The target is a UPF0302 domain-containing protein from Enterococcaceae, and the sequence used here may be a single domain of it. The site lies mostly in the second half of the chain, where helices and loops present a mixture of nonpolar, polar and charged side chains.

Target sequence: MANLEDKRAFVTWLIETITLKEKEAYWILNYLLNHDAILNRVHIVEKADKTPRGLIVSDNSETEEGLVLYKENHPFGDAQQIFHDIRMKYKEPLFLEVRFSGRDFNQQYQLVLEENPFLSSFDTISDEMFEKVLRDFEEKQYQEKLNCILDKLNHAIDSGNEEEFVYWSIEYQKEKNKSDD

The binder is a 70-residue minibinder with two helices, and it starts as: SDEDEDEDEDEGGGEGAKRRRVRRKMNRAYRRTLERALPEMLQMSPDEVREKLRQIQAKFAELEAQLLAQ

Backbone model:
Amino acid sequence: MANLEDKRAFVTWLIETITLKEKEAYWILNYLLNHDAILNRVHIVEKADKTPRGLIVSDNSETEEGLVLYKENHPFGDAQQIFHDIRMKYKEPLFLEVRFSGRDFNQQYQLVLEENPFLSSFDTISDEMFEKVLRDFEEKQYQEKLNCILDKLNHAIDSGNEEEFVYWSIEYQKEKNKSDD
Amino acid sequence: SDEDEDEDEDEGGGEGAKRRRVRRKMNRAYRRTLERALPEMLQMSPDEVREKLRQIQAKFAELEAQLLAQ
Repeated sequence: MANLEDKRAFVTWLIETITLKEKEAYWILNYLLNHDAILNRVHIVEKADKTPRGLIVSDNSETEEGLVLYKENHPFGDAQQIFHDIRMKYKEPLFLEVRFSGRDFNQQYQLVLEENPFLSSFDTISDEMFEKVLRDFEEKQYQEKLNCILDKLNHAIDSGNEEEFVYWSIEYQKEKNKSDD
Repeated sequence: SDEDEDEDEDEGGGEGAKRRRVRRKMNRAYRRTLERALPEMLQMSPDEVREKLRQIQAKFAELEAQLLAQ
């Protein structure tokens, strides 16, 4: 679990630096900063809509709502209702997701980000699918290299350059043989 | 971090445990970044994809170094 001081620093930075889509999100985040007992029970995660009680706050670049609370999979967008829930359920865990441009490379965010324990296998891309995407990219690169060599061969033919033709014919065969592995 | 608190702190290997914890965080962040980039990368040429991946990997290496320096 991320420590309280790191969470306080991150939320302070967020309020000061990022333009949030909903102004009421600033009220809620400031409330957390002023109530250590609540902030200490806040878990910063991704996909907070998959938690029993998830609050999502977004910057102004998002097309979706900028402030929403999910409770038992039911979304609540009314800031007063959200604020009331946070105040009244101060002893319960709150899962907070902040969506802002550049979060993947932000040091303070990565320091406080926790794994979401409520994710199923359907909520993430599988290792198998990821490896397939990489294999597809490598296959495209292989075909592009072959096409480049064929272009060189055609140029050698058009220019009558026997030396280049032999060279690129050998390169073509070398590249074709790599795929026989 | 709930179940992972013990992952990083071992009496005999405090610096080693920190390095492993930071590595795991970076690997997970890298995977999330790739998942978000997939739609864009599917519209790129192979050379563009390779360069994008190189840039992402370089950024995570830098971030890892920053976290270990703390």

Every structure and binding effect described here is computed, not measured. Each variant is made from the running best, which at first is the starting design, a binder the prediction cannot place on the target with confidence.

The first variant makes the change Q57I in helix 2, where the glutamine has no contacts we can trust. It comes out behind in the prediction and is dropped. Its placement is still uncertain, so there is no interface to explain the loss.

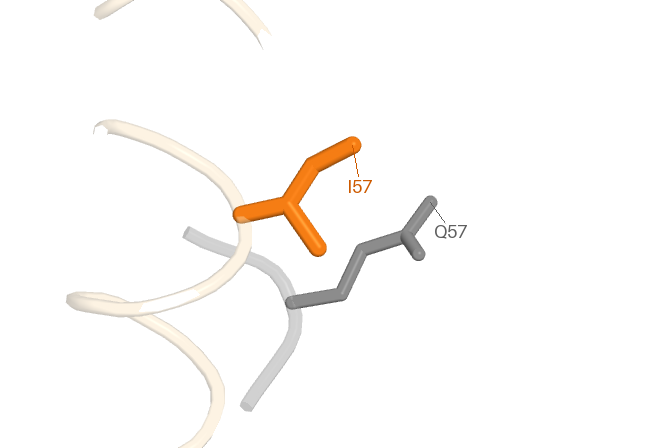
The binder's Q57I change, old side chain gray and new one orange; target residues are blue in close-ups, but none is near enough to draw here. Only one of the repeated predictions is pictured each time, with dashes for its possible hydrogen bonds; the description keeps to bonds found in a majority of the models.

Next come T33L in helix 1 and K59N in helix 2, again at positions with no reliable contacts. The pair comes out ahead in the prediction and becomes the running best. The binder now has a defined pose, with L33 against the target's D104 and F105, and N59 also against F105. Leucine plausibly offers that aromatic ring a better nonpolar surface than threonine does, but either change could be responsible.

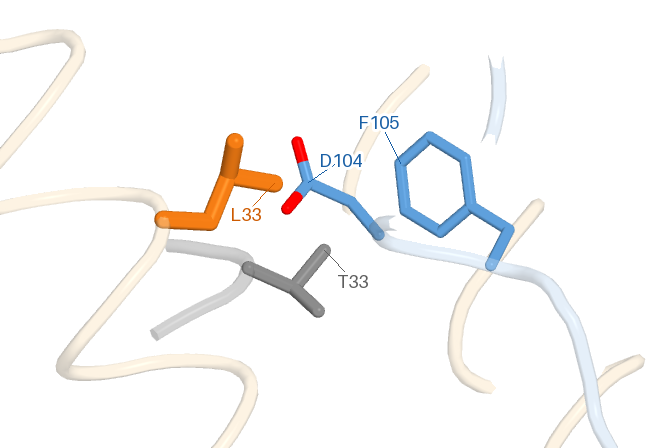
T33L on the binder, with target residues D104 and F105.

Q57I is tried on this new background, where the binder's Q57 rests on the target's F137. The prediction puts it about level, and the glutamine stays. The isoleucine finds no lasting partner, which suggests that position 57 contributes little in this pose.

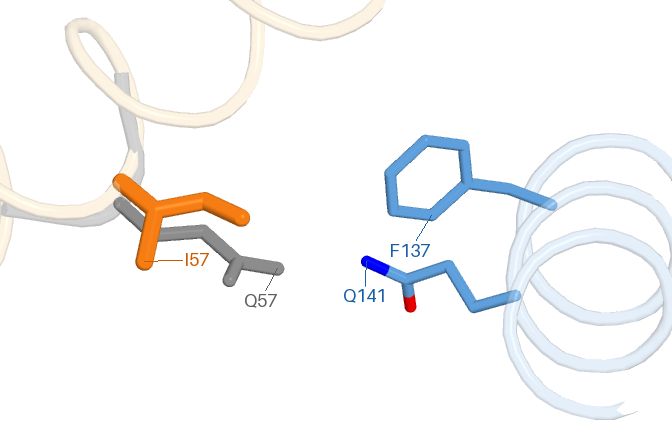
Q57I on the binder, with target residues F137 and Q141.

Another variant combines R36K and I56W. R36, in helix 1, forms salt bridges with the target's E46 and D104 while lying near its positively charged R103; I56, in helix 2, only grazes the target's F105. This variant comes out ahead in the prediction, and both changes are carried forward. K36 keeps the same charged neighbours, while W56 settles against F105. Elsewhere, the binder's Y30 meets the target's F130, and the binder's L38 and M41 reach F137. The broad indole may seat the helices better, though its effect cannot be separated from the lysine's.

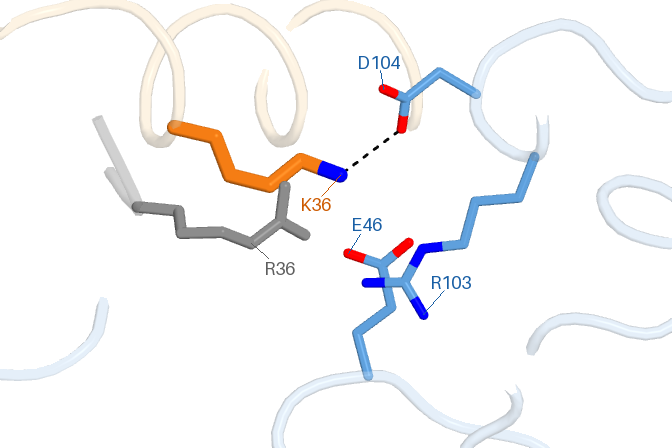
R36K on the binder, with target residues E46, R103 and D104.

L38Y and R50N follow. L38, in helix 1, lies against the target's V133 and F137, and R50, in helix 2, brushes its Q141. The predicted result is essentially unchanged, so neither change is kept. Y38 contacts the target's M129 instead, N50 has no regular partner, and the binder's L34 takes up V133. This looks like an even trade of nonpolar contacts.

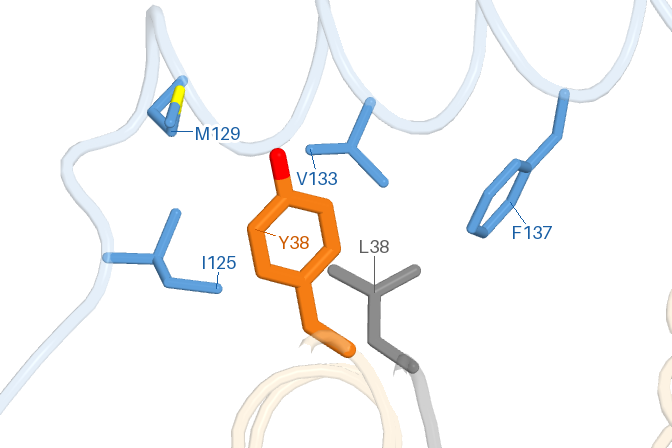
L38Y on the binder, with target residues I125, M129, V133 and F137.

R50K alone replaces that same arginine, with its glancing touch on the target's Q141. It comes out level in the prediction, and R50 remains. The lysine lies against Q141 and the binder's L53 picks up the target's F137, but these contacts apparently add little.

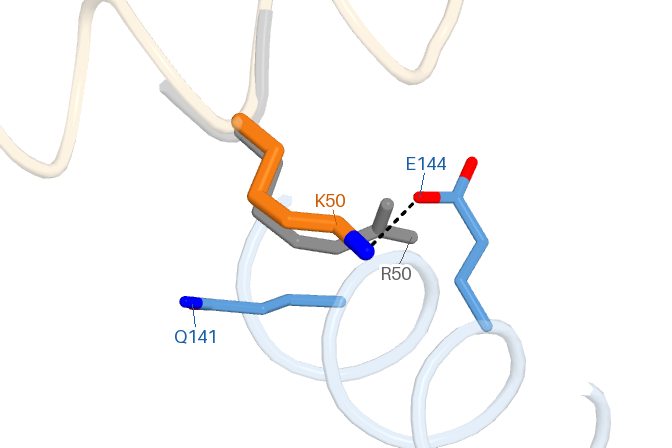
R50K with target residues Q141 and E144, the old binder laid onto the new pose.

The next changes are K36S, at the lysine bridging to the target's E46 and D104, and L67A, at a leucine near the end of helix 2 that touches the target's L111. The variant falls far behind in the prediction and is discarded. It can no longer be placed with confidence. Serine has neither the charge nor the reach for those salt bridges, and alanine gives up most of leucine's surface, so either loss or both could be the cause.

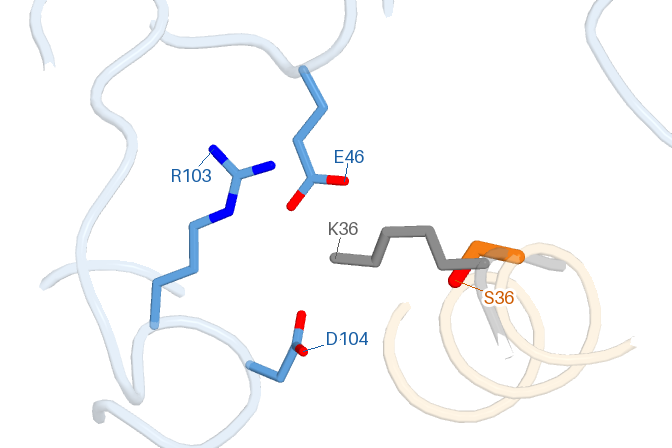
K36S with target residues E46, R103 and D104, the variant laid onto the earlier design's pose.

R50K returns alongside Q66I. R50 skims the target's Q141, while Q66, late in helix 2, leans on the target's Q107 and shares a backbone hydrogen bond with it. In the prediction this pair comes out far behind and is not kept. K50 only grazes Q141; I66 still touches Q107 but without the hydrogen bond, and the binder's Q70 loses Q107 altogether. Since R50K alone is neutral, Q66I is the likely cause, probably because it disturbs the polar contacts around Q107.

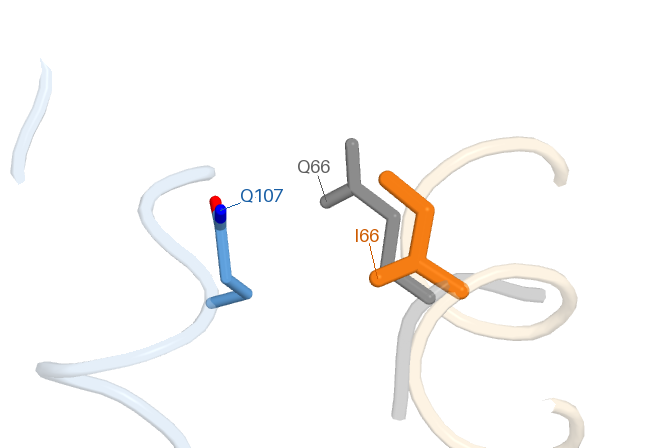
Q66I on the binder, with target residue Q107.

L67M alters the leucine that sits against the target's L111. The prediction shows no real difference, and leucine is retained. M67 keeps the L111 contact, although the binder's Y30 loses the target's F130. A flexible nonpolar side chain of similar size seems an adequate substitute here.

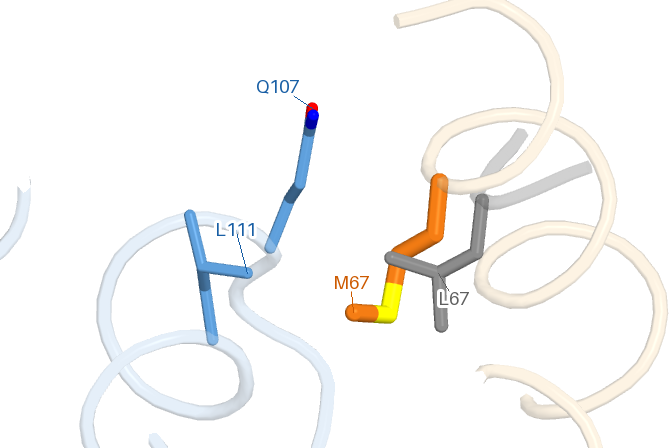
L67M with target residues Q107 and L111, the old binder laid onto the new pose.

Y30L replaces the helix 1 tyrosine that rests on the target's F130. It comes out ahead in the prediction and is the new running best. L30 contacts both F130 and F137, and the pose shifts: the binder's N27 gains the target's L134, and the binder's L34 moves from F130 to I125 and V133, while its L38 lets go of V133 and F137. The smaller leucine probably lets helix 1 fit this nonpolar face better.

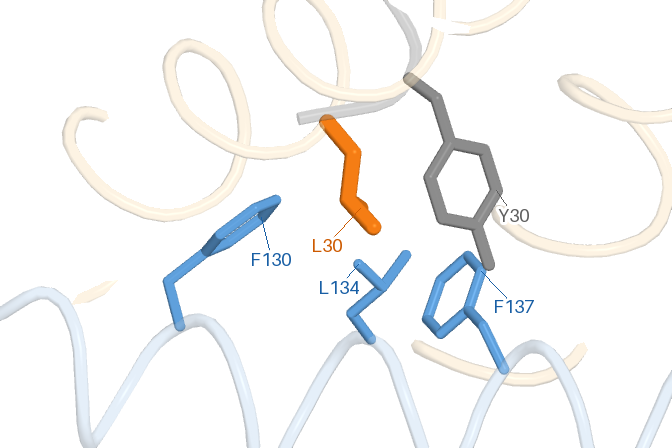
Y30L on the binder, with target residues F130, L134 and F137.

Q57L and N59M are then made together. In the shifted pose, Q57 lies against the target's F137 and Q141, and N59 against its F105. The prediction leaves this variant far behind, and the running best stands. L57 keeps only F137, while M59 stays on F105. The binder's N27 loses the target's L134, the binder's L30 loses F137, and its R32 loses a hydrogen bond to Q110. New contacts, including a salt bridge from the binder's R50 to the target's E144, apparently do not compensate. This variant alone cannot apportion the blame.

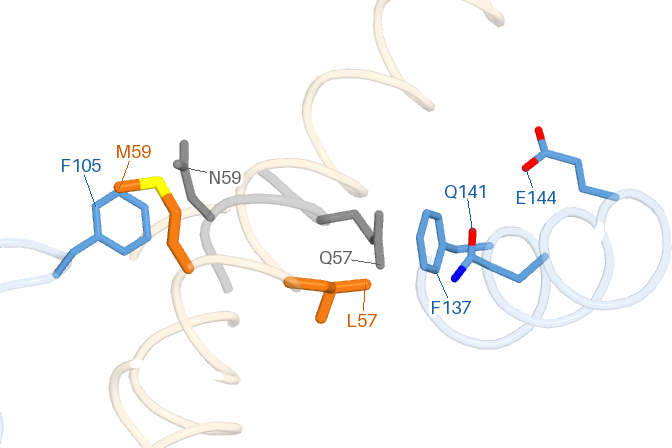
Q57L and N59M on the binder, with target residues F105, F137, Q141 and E144.

The following variant pairs R32L with W56I. R32, in helix 1, hydrogen bonds to the target's Q110, lies along its L113 and forms a salt bridge with its E115; W56 now rests on the target's F137. The pair comes out far behind in the prediction and is set aside. No reliable pose survives. Leucine cannot supply arginine's polar interactions, and isoleucine offers much less surface than tryptophan, so both are plausible contributors.

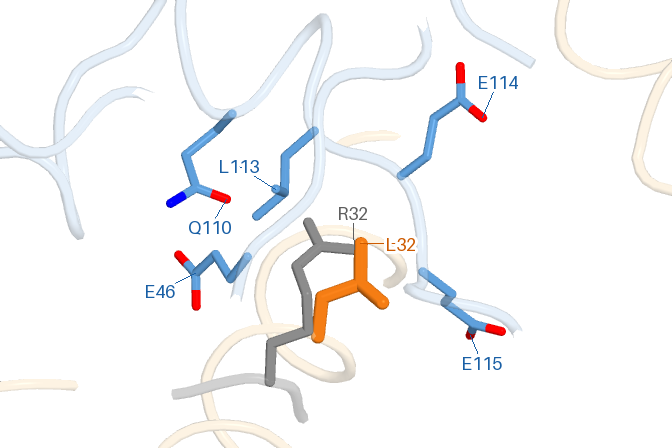
R32L on the binder, with target residues E46, Q110, L113, E114 and E115.

Q57L is now made by itself, at the glutamine touching the target's F137 and Q141. It comes out behind in the prediction, so Q57 stays. Leucine again holds only F137, and the salt bridge from the binder's R50 to E144 reappears, while the binder's N27 loses L134 and its L30 and W56 both lose F137. Leucine seems to unsettle the packing around that ring. The larger drop with N59M included suggests that methionine does further harm, at least beside L57.

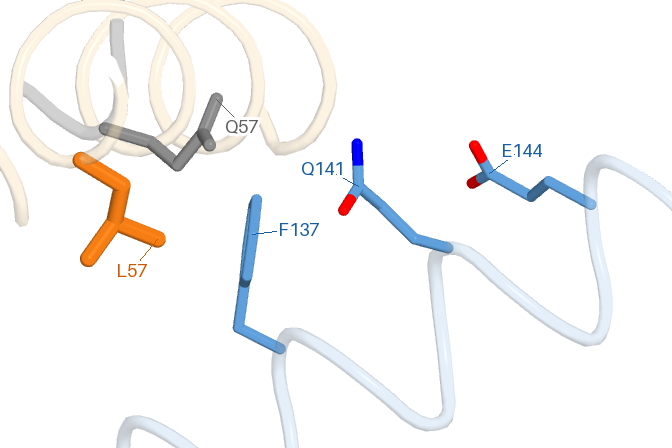
Q57L on the binder, with target residues F137, Q141 and E144.

L53F and L63K change two leucines of helix 2. L53 touches the target's F137, and L63 sits among the target's F105, Q107 and Q110. Together they come out far behind in the prediction, and both leucines stay. The binder's position becomes uncertain again. Lysine may put a charge where it is poorly solvated, and phenylalanine may crowd F137, but the two effects cannot be told apart.

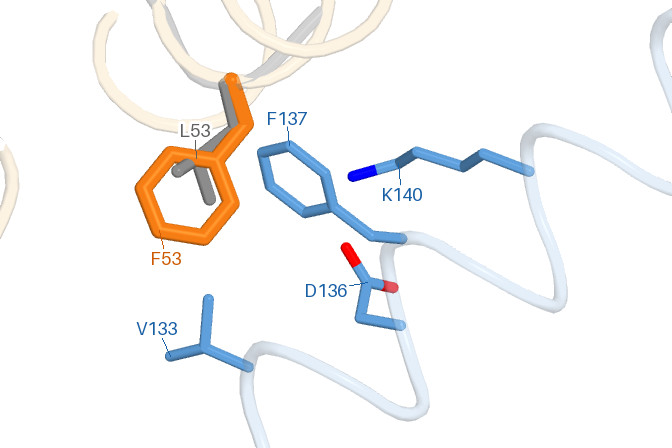
L53F with target residues V133, D136, F137 and K140, the variant laid onto the earlier design's pose.

S1K changes the binder's N-terminal serine, a loop residue in marginal contact with the target's M1. The variant is about even in the prediction and is not adopted. The lysine makes no persistent contact, as one would expect for a position outside the main interface.

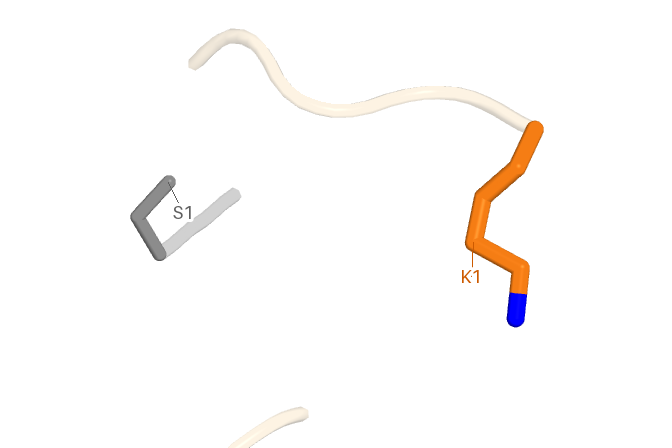
S1K, with the old binder laid onto the new pose and no target residue near enough to draw.

R28V replaces a helix 1 arginine that lies against the target's E115. It comes out behind in the prediction, and the arginine is kept. Valine scarcely reaches E115, and the binder's K25 and R32 both lose hydrogen bonds to the target's Q110. A long, positive side chain probably suits this acidic neighbour and helps hold the nearby polar contacts in place; valine is also a poorer helix former.

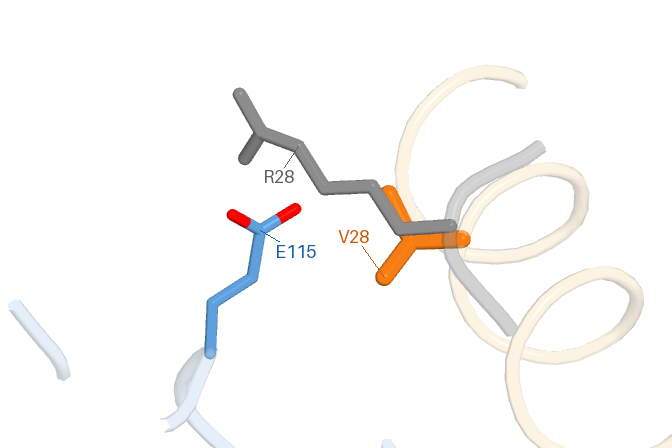
R28V on the binder, with target residue E115.

Q57I is made on the present background, with the glutamine against the target's F137 and Q141. Here it comes out ahead in the prediction and becomes the running best. I57 keeps both partners and adds the target's K140, although the binder's L53 gives up F137. The same change is behind on the starting design and level on an intermediate one, so the intervening changes probably bring position 57 to where isoleucine fits. Since leucine falls behind on this very background, shape seems to matter more than nonpolar character alone.

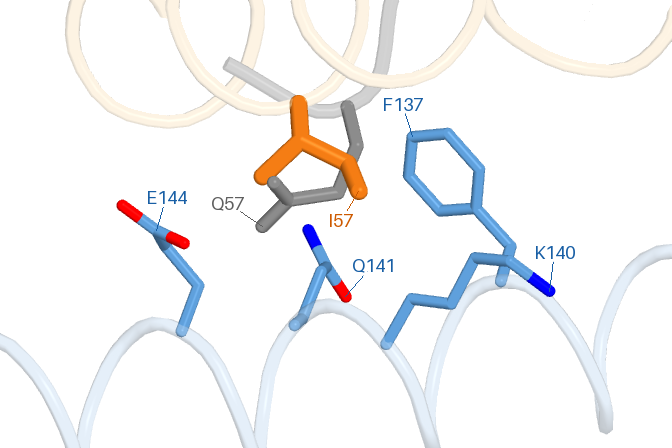
Q57I on the binder, with target residues F137, K140, Q141 and E144.

This variant is the best overall, carrying Y30L, T33L, R36K, I56W, Q57I and K59N. It comes out far ahead of the starting design in the prediction, with a confidently modelled interface.

Final sequence: SDEDEDEDEDEGGGEGAKRRRVRRKMNRALRRLLEKALPEMLQMSPDEVREKLRQWIANFAELEAQLLAQ

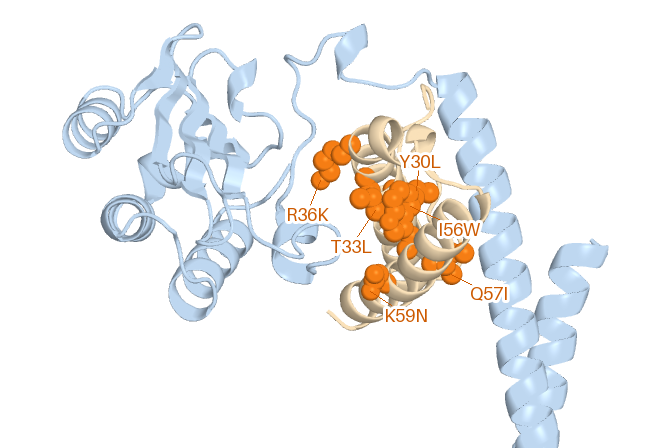
The whole final complex, target pale blue and binder pale orange, with the side chains that differ from the start as orange spheres.

The predictions favor a binder that covers two nonpolar patches on this target. Around the target's F130 and F137, they prefer leucine to tyrosine at binder position 30 and, once the pose allows it, isoleucine at 57, with tryptophan at 56 alongside. The target's F105 is covered by the binder's L33, N59, F60 and L63. Bordering these patches, the favored contacts are polar: a long positive side chain at 36 for the target's E46 and D104, arginines at 28 and 32 near its E115, and glutamine at 66 for its Q107. The binder's R31 also pairs with the target's D127, though it is never varied, and the evidence at 32, 33, 36, 56, 59 and 63 comes only from paired changes.

The predictions argue against leucine at 57, valine at 28, and probably isoleucine at 66 and methionine at 59, so simply adding nonpolar surface is a poor rule. They also disfavor the pairs that remove a salt bridge while shrinking a nonpolar contact, and the pair that enlarges 53 while charging 63. The substitutions at 1 and 38, lysine alone at 50 and methionine at 67 make little predicted difference.